User: The target is N(4)-(Beta-N-acetylglucosaminyl)-L-asparaginase-like isoform X3, from Sauria.
Target sequence: MAAAAGTWGFSLPAVERMRQRLLRGGLATDCLQEAMADIENDEETGVFVVGRGGYPNKDGIIQCDAAIMEGQPGRFGAVAALHGIGTPLAVARKVMEETPHSFLVGDGAVAFAKDQGFVVEDNSSLMSKKSTEAYQKYLETKKTLKKHDTLGLIALDIYGNITVGKREQHRPESGSDFMPALCQMQMLLVDCVGPHLQLMGGSSDACLLGGKRKHDMRQQPSGSFYLWVSL
Starting minibinder: SERDRERLSTILAIILYLGMNKMSKEEKKEFLKEYMKVMLKLLGGDKKKVLEIFTDSTKRWIRKNKNSKEDKEVFAEVKKQLR

The two are predicted to dock like this:
């Protein structure tokens, strides 16, 4: 069995890309990172929330938070306030794979990304038309936009590996965004690794919905999440 | 297979945890209703099984987010609608 899921209406293209790769025998972590990176680099796939030039901070700078976790061997990597990088989730994966640290922040995260071969770009190259329009509106109103800028993905490959990834724009306005992000990652760690996952299912047949097409995906008009499951 | 059911149950639990973050009370209600519809479809309309999974998942959520009175109210309301 393979499966792909994403949160919010902007996740549909990423879920579709994971589905295609997973059906071809792709590994969960690779499929998730690729789909996330494709959405982050594609200004046409979504609004500035999930595109390359997400919502900038009060200084007009694109900063991102990203985290990735594997269910086995139960490892995790994250970055926060990462600037100059078009694919923050890929850096979070490198933190998971290449360091004993699980979490790097700010200039330290950028320095690590550069050491790992990522190209550090000028802020202007990360800004999209929508990013610029959002910043201009902020300057006119001095109000933070209500729209959320979060994308969460889940991949299950045919080998039984589960990977979870999250990406959001860094919002330093209150500092409280760090605390919710850390709590969320801690909850993911507990759910992906512990025996508590075995207690959830009971003897249920989760029922293979059948199709390997978008018919297996479910969306409400608000677009809260998408789920695809193979046979 | 039994492994596939366990993996799908894990994915559903992770969707719950990912979706509940930074939502208003009304957004949480709508998310959980949508979650319930997807679970019903995946479980062949078995309301009893959906209720079991929902109850277990929300207990784990409350234990980890122990100061969330709003979440307890939302879960109780949605659970009541499922019977």
């Amino acid at each position: 069995m393979a499966a792909a899921a994403g949160t919010w209406g902007f996740s549909l293209p990423a879920v579709e890309r994971m589905r295609q790769r997973l059906l071809r025998g792709g590994l969960a972590t690779d499929c998730l990172q690729e789909a996330m990176a494709d959405i982050e680099n594609d200004e046409e796939t979504g609004v500035f929330v999930v595109g390359r030039g997400g919502y900038p901070n009060k200084d007009g700078i694109i900063q991102c938070d990203a985290a990735i976790m594997e269910g086995q061997p139960g490892r995790f990597g994250a970055v926060a306030a990462l600037h100059g990088i078009g694919t923050p989730l890929a850096v979070a994966r490198k933190v998971m794979e290449e360091t004993p640290h699980s979490f790097l922040v700010g200039d330290g995260a950028v320095a690590f990304a550069k050491d790992q071969g990522f190209v550090v770009e000028d802020n202007s190259s990360l800004m999209s038309k929508k990013s610029t329009e959002a910043y201009q509106k902020y300057l006119e109103t001095k109000k933070t936009l209500k729209k959320h800028d979060t994308l969460g993905l889940i991949a299950l490959d045919i080998y039984g590996n589960i990977t979870v990834g999250k990406r959001e724009q860094h919002r330093p306005e209150s500092g409280s965004d760090f605390m919710p992000a850390l709590c969320q990652m801690q909850m993911l760690l507990v759910d992906c690794v512990g025996p508590h996952l075995q207690l959830m299912g009971g003897s249920s047949d989760a029922c293979l919905l059948g199709g390997k097409r978008k018919h297996d995906m479910r969306q409400q008009p608000s677009g809260s999440f998408y789920l695809w499951v193979s046979l | 297979s039994e492994r596939d059911r366990e993996r799908l149950s894990t994915i559903l639990a992770i969707i719950l945890y990912l979706g509940m973050n930074k939502m208003s009370k009304e957004e949480k209600k709508e998310f959980l209703k949508e979650y319930m519809k997807v679970m019903l479809k995946l479980l062949g309309g078995d309301k009893k099984k959906v209720l079991e999974i929902f109850t277990d998942s929300t207990k784990r959520w409350i234990r980890k987010n122990k100061n969330s009175k709003e979440d307890k109210e939302v879960f109780a309301e949605v659970k009541k609608q499922l019977r």

Reply: All structures and outcomes here are computed rather than measured, with each substitution judged from a predicted interface.

User: With T to L at position 10, would the binder hold the target more firmly?

Reply: No, less firmly, the prediction says. In the binder's first helix, T10 touches target I162. Leucine also reaches target C192 and V193, but the binder shifts and its M23 leaves target W8. The extra bulk may disturb the fit, and the starting design remains the incumbent.

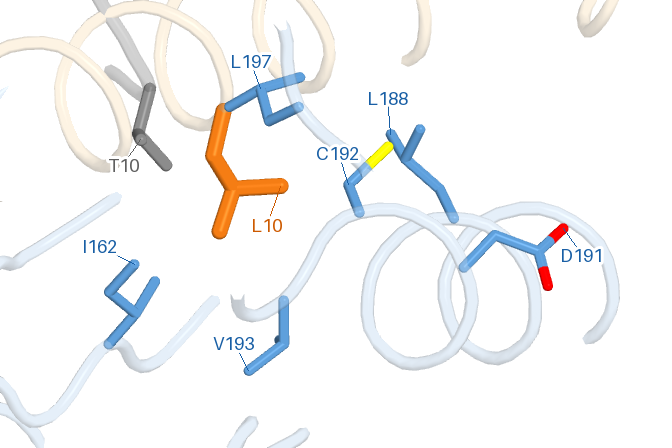
T to L at position 10 near target I162, C192 and V193, with the old side chain gray, the new one orange and target residues blue. Throughout, dashed lines are the polar contacts of just the one model drawn; the description keeps to bonds found in a majority of the models.

User: Can R to I at position 5 be regarded as beneficial?

Reply: No, it is predicted to be detrimental. Neither side chain at this first-helix position touches the target steadily, so the effect seems indirect. The binder moves, losing the salt bridge from its K22 to target E168 and contacts with target W8 and F225.

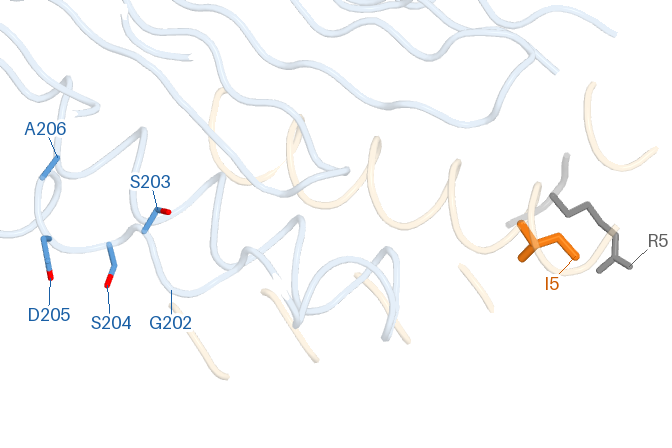
R to I at position 5, with target G202 through A206.

User: Assume R to A at position 5 instead. Is binding predicted to drop?

Reply: Yes, it is. Alanine also makes no steady contact, and the shifted binder again loses target E168 and W8, along with T7. Since large and small nonpolar replacements both do worse, arginine's charge may matter.

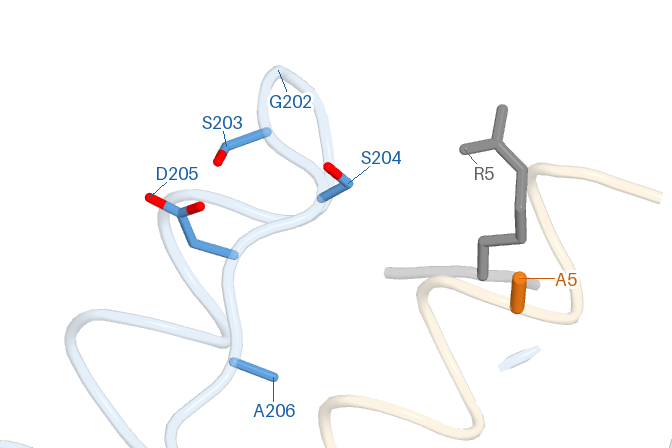
R to A at position 5, with target G202 through A206.

User: Should I expect a boost from D to N at position 4, R to N at 7 and D to Y at 56?

Reply: No, expect a decline. In the incumbent, binder D4 touches target M1, binder R7 lies across target L156, G160 and I162, and binder D56 has no steady partner. Asparagine may be too short to replace R7, but the variant cannot be placed reliably, and no single substitution can be blamed.

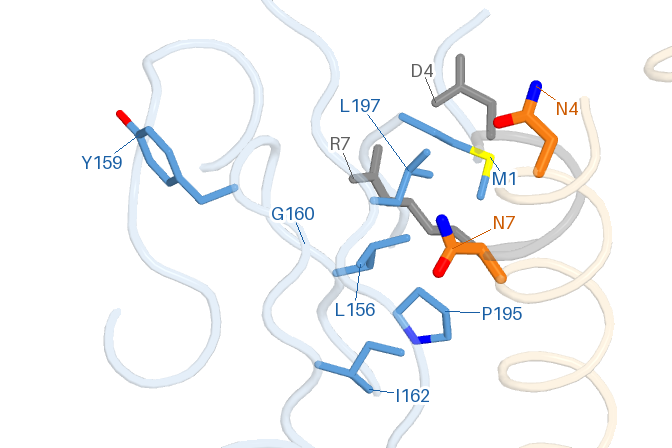
R to N at position 7 and D to N at 4, near target M1, L156, G160 and I162.

User: Will K to N at position 49 let the binder engage more strongly?

Reply: No, less strongly in the model. K49, in the binder's third helix, has no steady target contact, yet asparagine leaves the binding geometry uncertain. The contacts do not explain this.

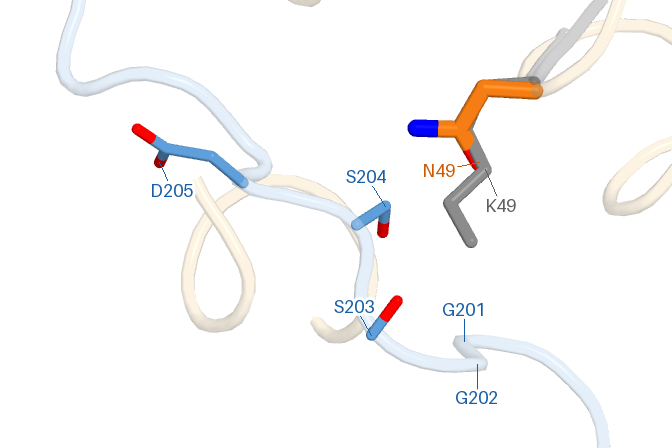
K to N at position 49, laid onto the incumbent's pose, with target G201 through D205.

User: Would the hold be firmer with S to T at position 9, F to L at 31 and L to F at 43?

Reply: No, it is predicted to be weaker, with no dependable placement of the binder. Of the original residues, only second-helix F31 has steady partners, target S224 and F225. Losing its ring could matter, though the three effects cannot be separated.

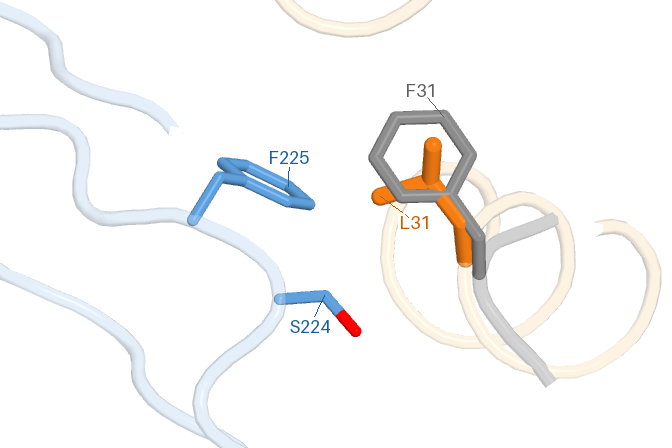
F to L at position 31, laid onto the incumbent's pose, beside target S224 and F225.

User: Are I to L at position 15 and G to V at 19 beneficial?

Reply: Yes, they are predicted to help, and this variant becomes the incumbent. In the first helix, binder L15 keeps isoleucine's contacts with target A5 and F225 and adds I154. Binder V19 rests against target T7 and W8, which glycine only grazes. As the binder resettles, its K22 reaches target T150 and its R7 leaves target G160. Fuller nonpolar packing probably helps, though the credit belongs to the pair.

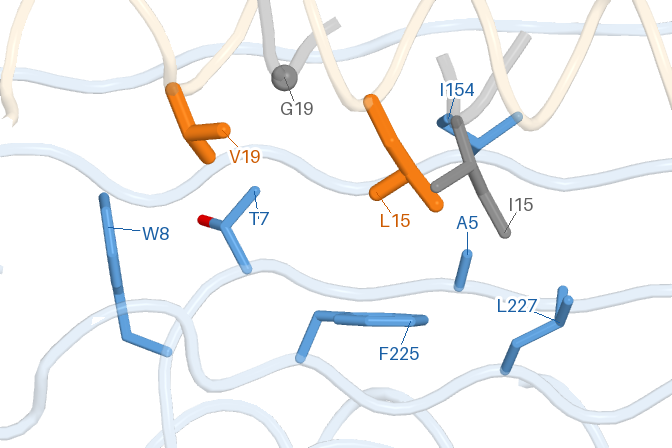
I to L at position 15 and G to V at 19, near target A5, T7, W8, I154 and F225.

User: Assume R to E at position 7, L to I at 8 and Y to W at 35. Does predicted binding drop?

Reply: Yes, it drops. Binder E7 keeps target L156 and adds M1, binder I8 loses leucine's faint touch on target V229, and binder W35 meets target F225 as tyrosine does. The charge reversal and the shifted pose are possible causes, but the contacts give no clear explanation.

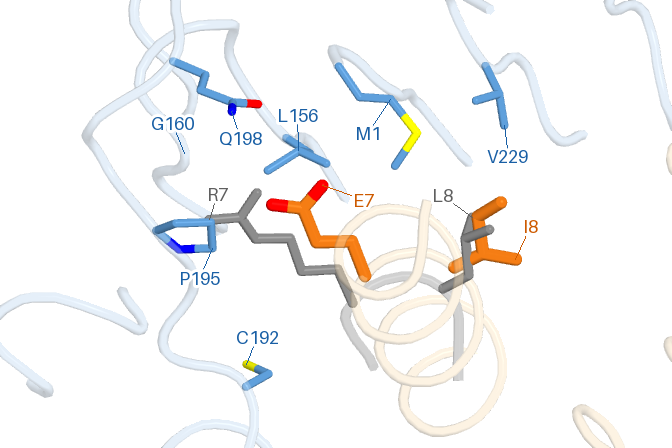
R to E at position 7 and L to I at 8, near target M1, L156 and V229.

User: Should D to M at position 4, M to F at 23 and Y to L at 35 boost binding?

Reply: No, expect a steep decline. The original residues touch target M1, W8 and F225, respectively. With all three replaced, the model finds no trustworthy arrangement, so it is unclear which loss matters most.

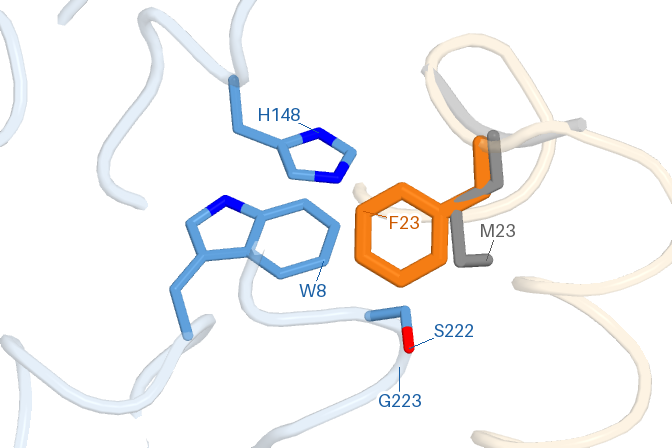
M to F at position 23, laid onto the incumbent's pose, near target W8, H148 and S222.

User: Will V to L at position 19 make engagement stronger?

Reply: No, it is predicted to be about as strong. Leucine covers the same target T7 and W8, while the binder shifts and its V38 leaves target F225. The site appears to accept either aliphatic side chain, and the incumbent keeps valine.

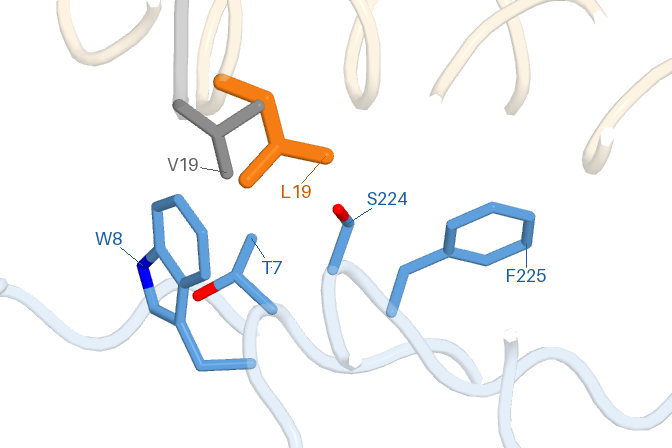
V to L at position 19, beside target T7 and W8.

User: Would F to I at position 31 give a firmer hold?

Reply: No, a looser one is predicted. Binder F31 sits against target F225, whereas isoleucine only brushes it and G223. The binder moves, and its K22 loses target T150. This substitution comes alone, and it suggests that phenylalanine's flat ring fits better than a shorter, branched side chain.

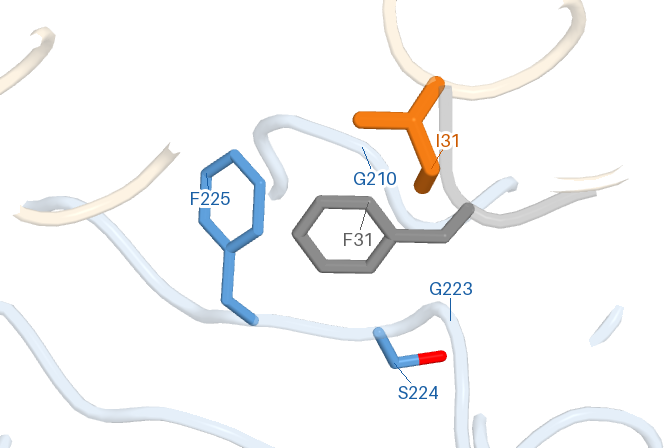
F to I at position 31, near target G223, S224 and F225.

User: Can K to D at position 64 be considered beneficial?

Reply: Yes, the prediction favors it, giving a new incumbent. At this third-helix position, aspartate keeps a backbone hydrogen bond with target Q184 but gives up lysine's packing against it. The binder shifts, bringing its R7 onto target I162. The shorter side chain or reversed charge may permit better seating, but no new local contact explains the gain.

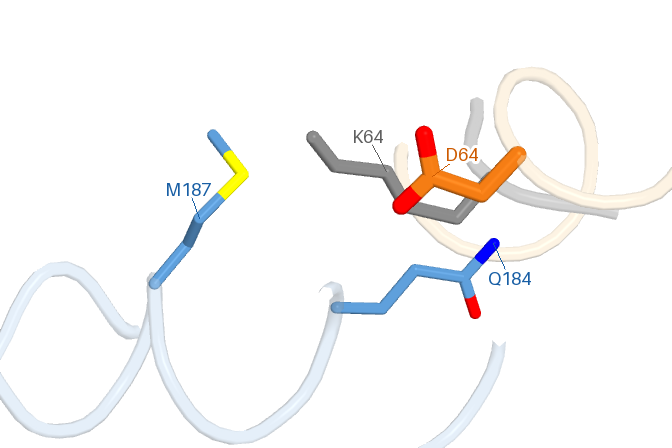
K to D at position 64, near target Q184 and M187.

User: Assume E to K at position 2, E to P at 6 and F to Y at 31. Is a drop predicted?

Reply: Yes, a drop. Binder position 2 stays clear of the target, and Y31 keeps target F225 while reaching W8 and G223. Where binder E6 only skims target C192 and L197, proline presses against L156, G160, I162 and C192. Meanwhile binder R7 loses target L156 and I162, and binder D4 loses target M1. Proline may distort the first helix, though it is not tested alone.

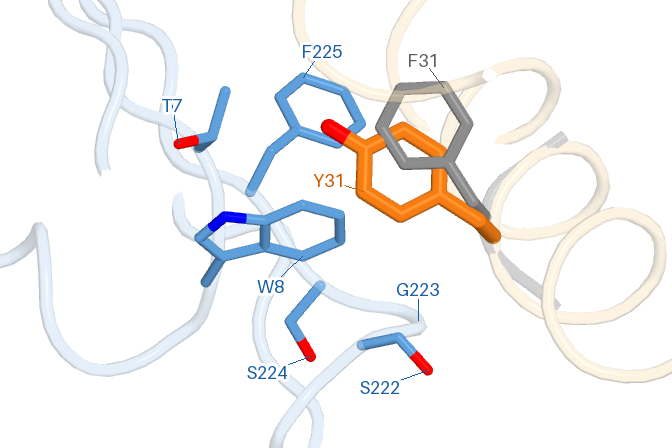
F to Y at position 31, near target W8, G223 and F225.

User: Should I expect a boost from E to S at position 2, R to K at 7 and A to Q at 13?

Reply: Yes, a boost is likely, and this variant takes over as incumbent. Binder K7 keeps arginine's contacts with target L156, G160 and I162 and adds a hydrogen bond to the G160 backbone. Binder Q13 lies against target L188, which alanine scarcely reaches, and S2 newly grazes target H196. Binder E6, E34 and R60 also gain target H196, G210 and V193, respectively. Lysine's amine and glutamine's reach plausibly help, but neither is isolated.

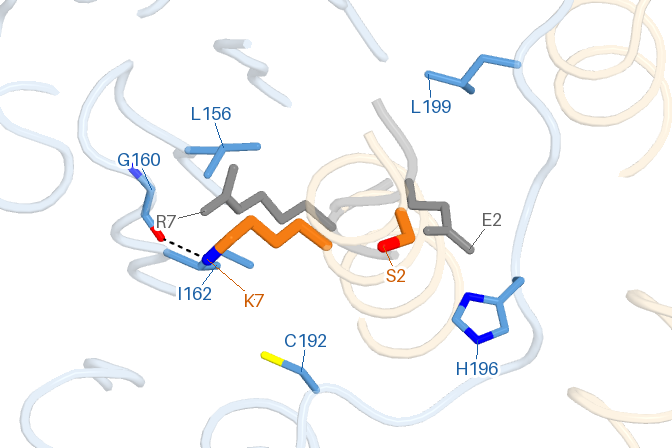
R to K at position 7 and E to S at 2, near target L156, G160, I162 and H196.

User: Will I to Y at position 14 and L to G at 18 strengthen engagement?

Reply: No, the model makes it far weaker and cannot settle on a placement. Binder I14 nestles among target I154, V164, L188 and L189, and binder L18 meets target T7, G152, I154, K166 and M185. Tyrosine may crowd the first site, while glycine probably leaves a cavity and loosens the helix. Either could be responsible.

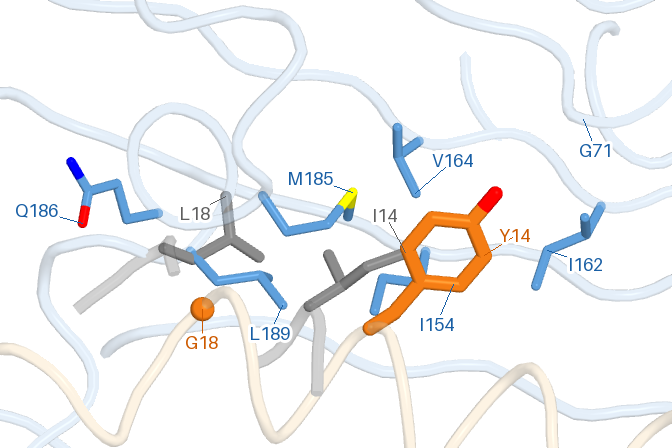
I to Y at position 14 and L to G at 18, near target I154, V164, M185 and L189.

User: Would the binder hold on more firmly with S to N at position 9 and L to F at 42?

Reply: No, less firmly, by prediction. Binder S9 touches target G194 and hydrogen-bonds to the P195 backbone, and asparagine does neither. Binder L42 shares a backbone hydrogen bond with target M200, whereas phenylalanine merely brushes target V229. Binder R5 and L8 also lose target L197, so the pair seems to release this target loop.

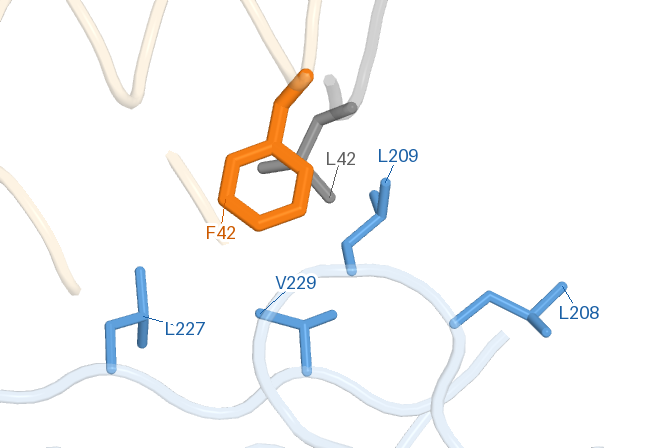
L to F at position 42, near target L209, L227 and V229.

User: Are K to A at position 49, I to V at 53 and R to Q at 60 beneficial?

Reply: No, they are predicted to be highly detrimental. In the binder's third helix, K49 lightly touches target H196, I53 meets target P195 and L197, and R60 meets target V193. None of the shorter replacements keeps a steady contact, and binder R5 and E6 lose the same loop. Together, the longer side chains probably help hold it in place.

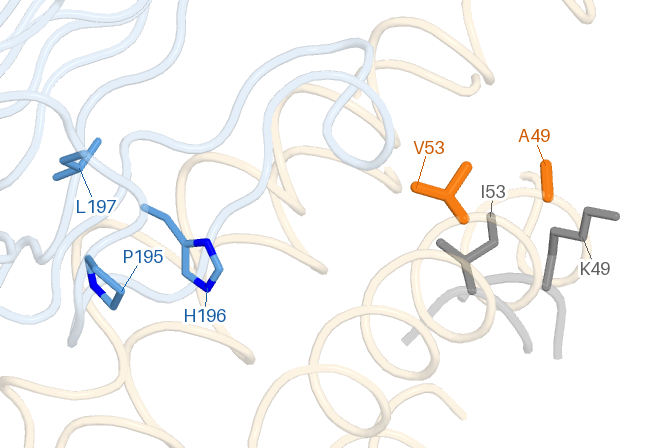
I to V at position 53 and K to A at 49, near target P195, H196 and L197.

User: Assume T to F at position 10 and V to R at 38. Is binding predicted to drop?

Reply: Yes, sharply. Binder T10 touches target L189 and C192 and hydrogen-bonds to the V193 backbone. Phenylalanine touches more, including target I162 and L188, but cannot make that bond. Binder R38 keeps target F225 but loses valine's contact with L209, bringing charge to a nonpolar patch. Binder R5 and E6 again lose the loop. Both substitutions may contribute, although the earlier leucine result also argues against bulk at position 10.

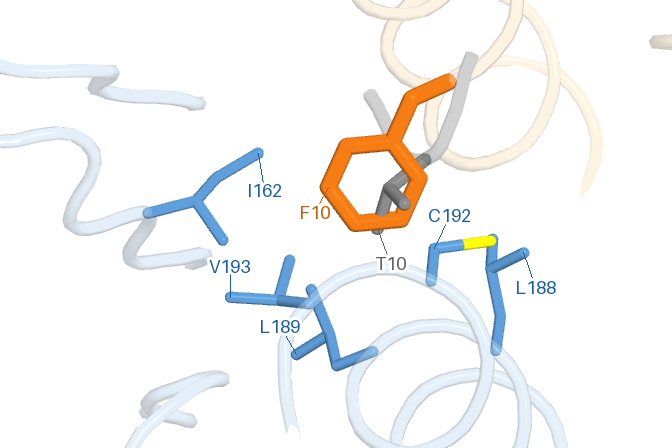
T to F at position 10, near target I162, L188, L189, C192 and V193.

User: Which design comes out best, and what does this target want?

Reply: The best is the incumbent carrying S2, K7, Q13, L15, V19 and D64, predicted to bind far better than the start, with a confidently modelled interface.
Final sequence: SSRDREKLSTILQILLYLVMNKMSKEEKKEFLKEYMKVMLKLLGGDKKKVLEIFTDSTKRWIRDNKNSKEDKEVFAEVKKQLR

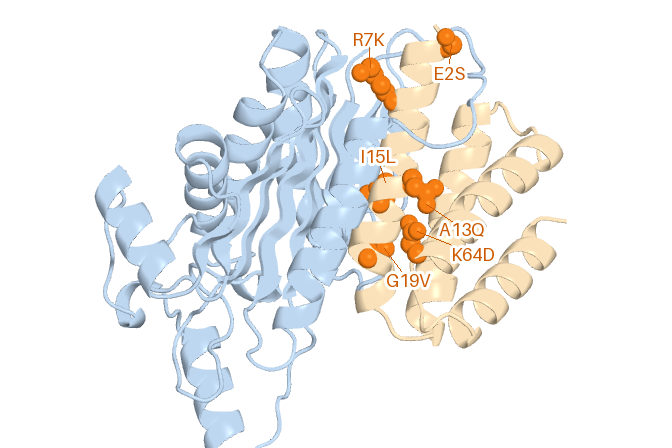
The final complex, with the target pale blue, the binder pale orange and side chains that differ from the start as orange spheres.

The predictions favor a first helix with aliphatic residues at binder positions 11, 14, 15 and 18, gathered around target I154, and valine or leucine at 19 against target T7 and W8. Beside them, they favor binder K7 bonding to the target G160 backbone, Q13 against target L188, and K22 paired with target E168. In the second helix, they favor phenylalanine at 31 and a nonpolar residue at 38 against target F225. In the third, they prefer aspartate to lysine at 64.

The target loop from V193 to M200 appears to want backbone hydrogen bonds, supplied by binder R5, the small polar S9 and T10, and the main chain of L42, with support from I53 and R60.

The predictions discourage bulk at binder position 10, nonpolar replacements at 5, isoleucine at 31 and asparagine at 49. With less certainty, because these substitutions come in groups, they also discourage proline or glycine within the first helix, charge at 38 and shorter side chains along the target loop.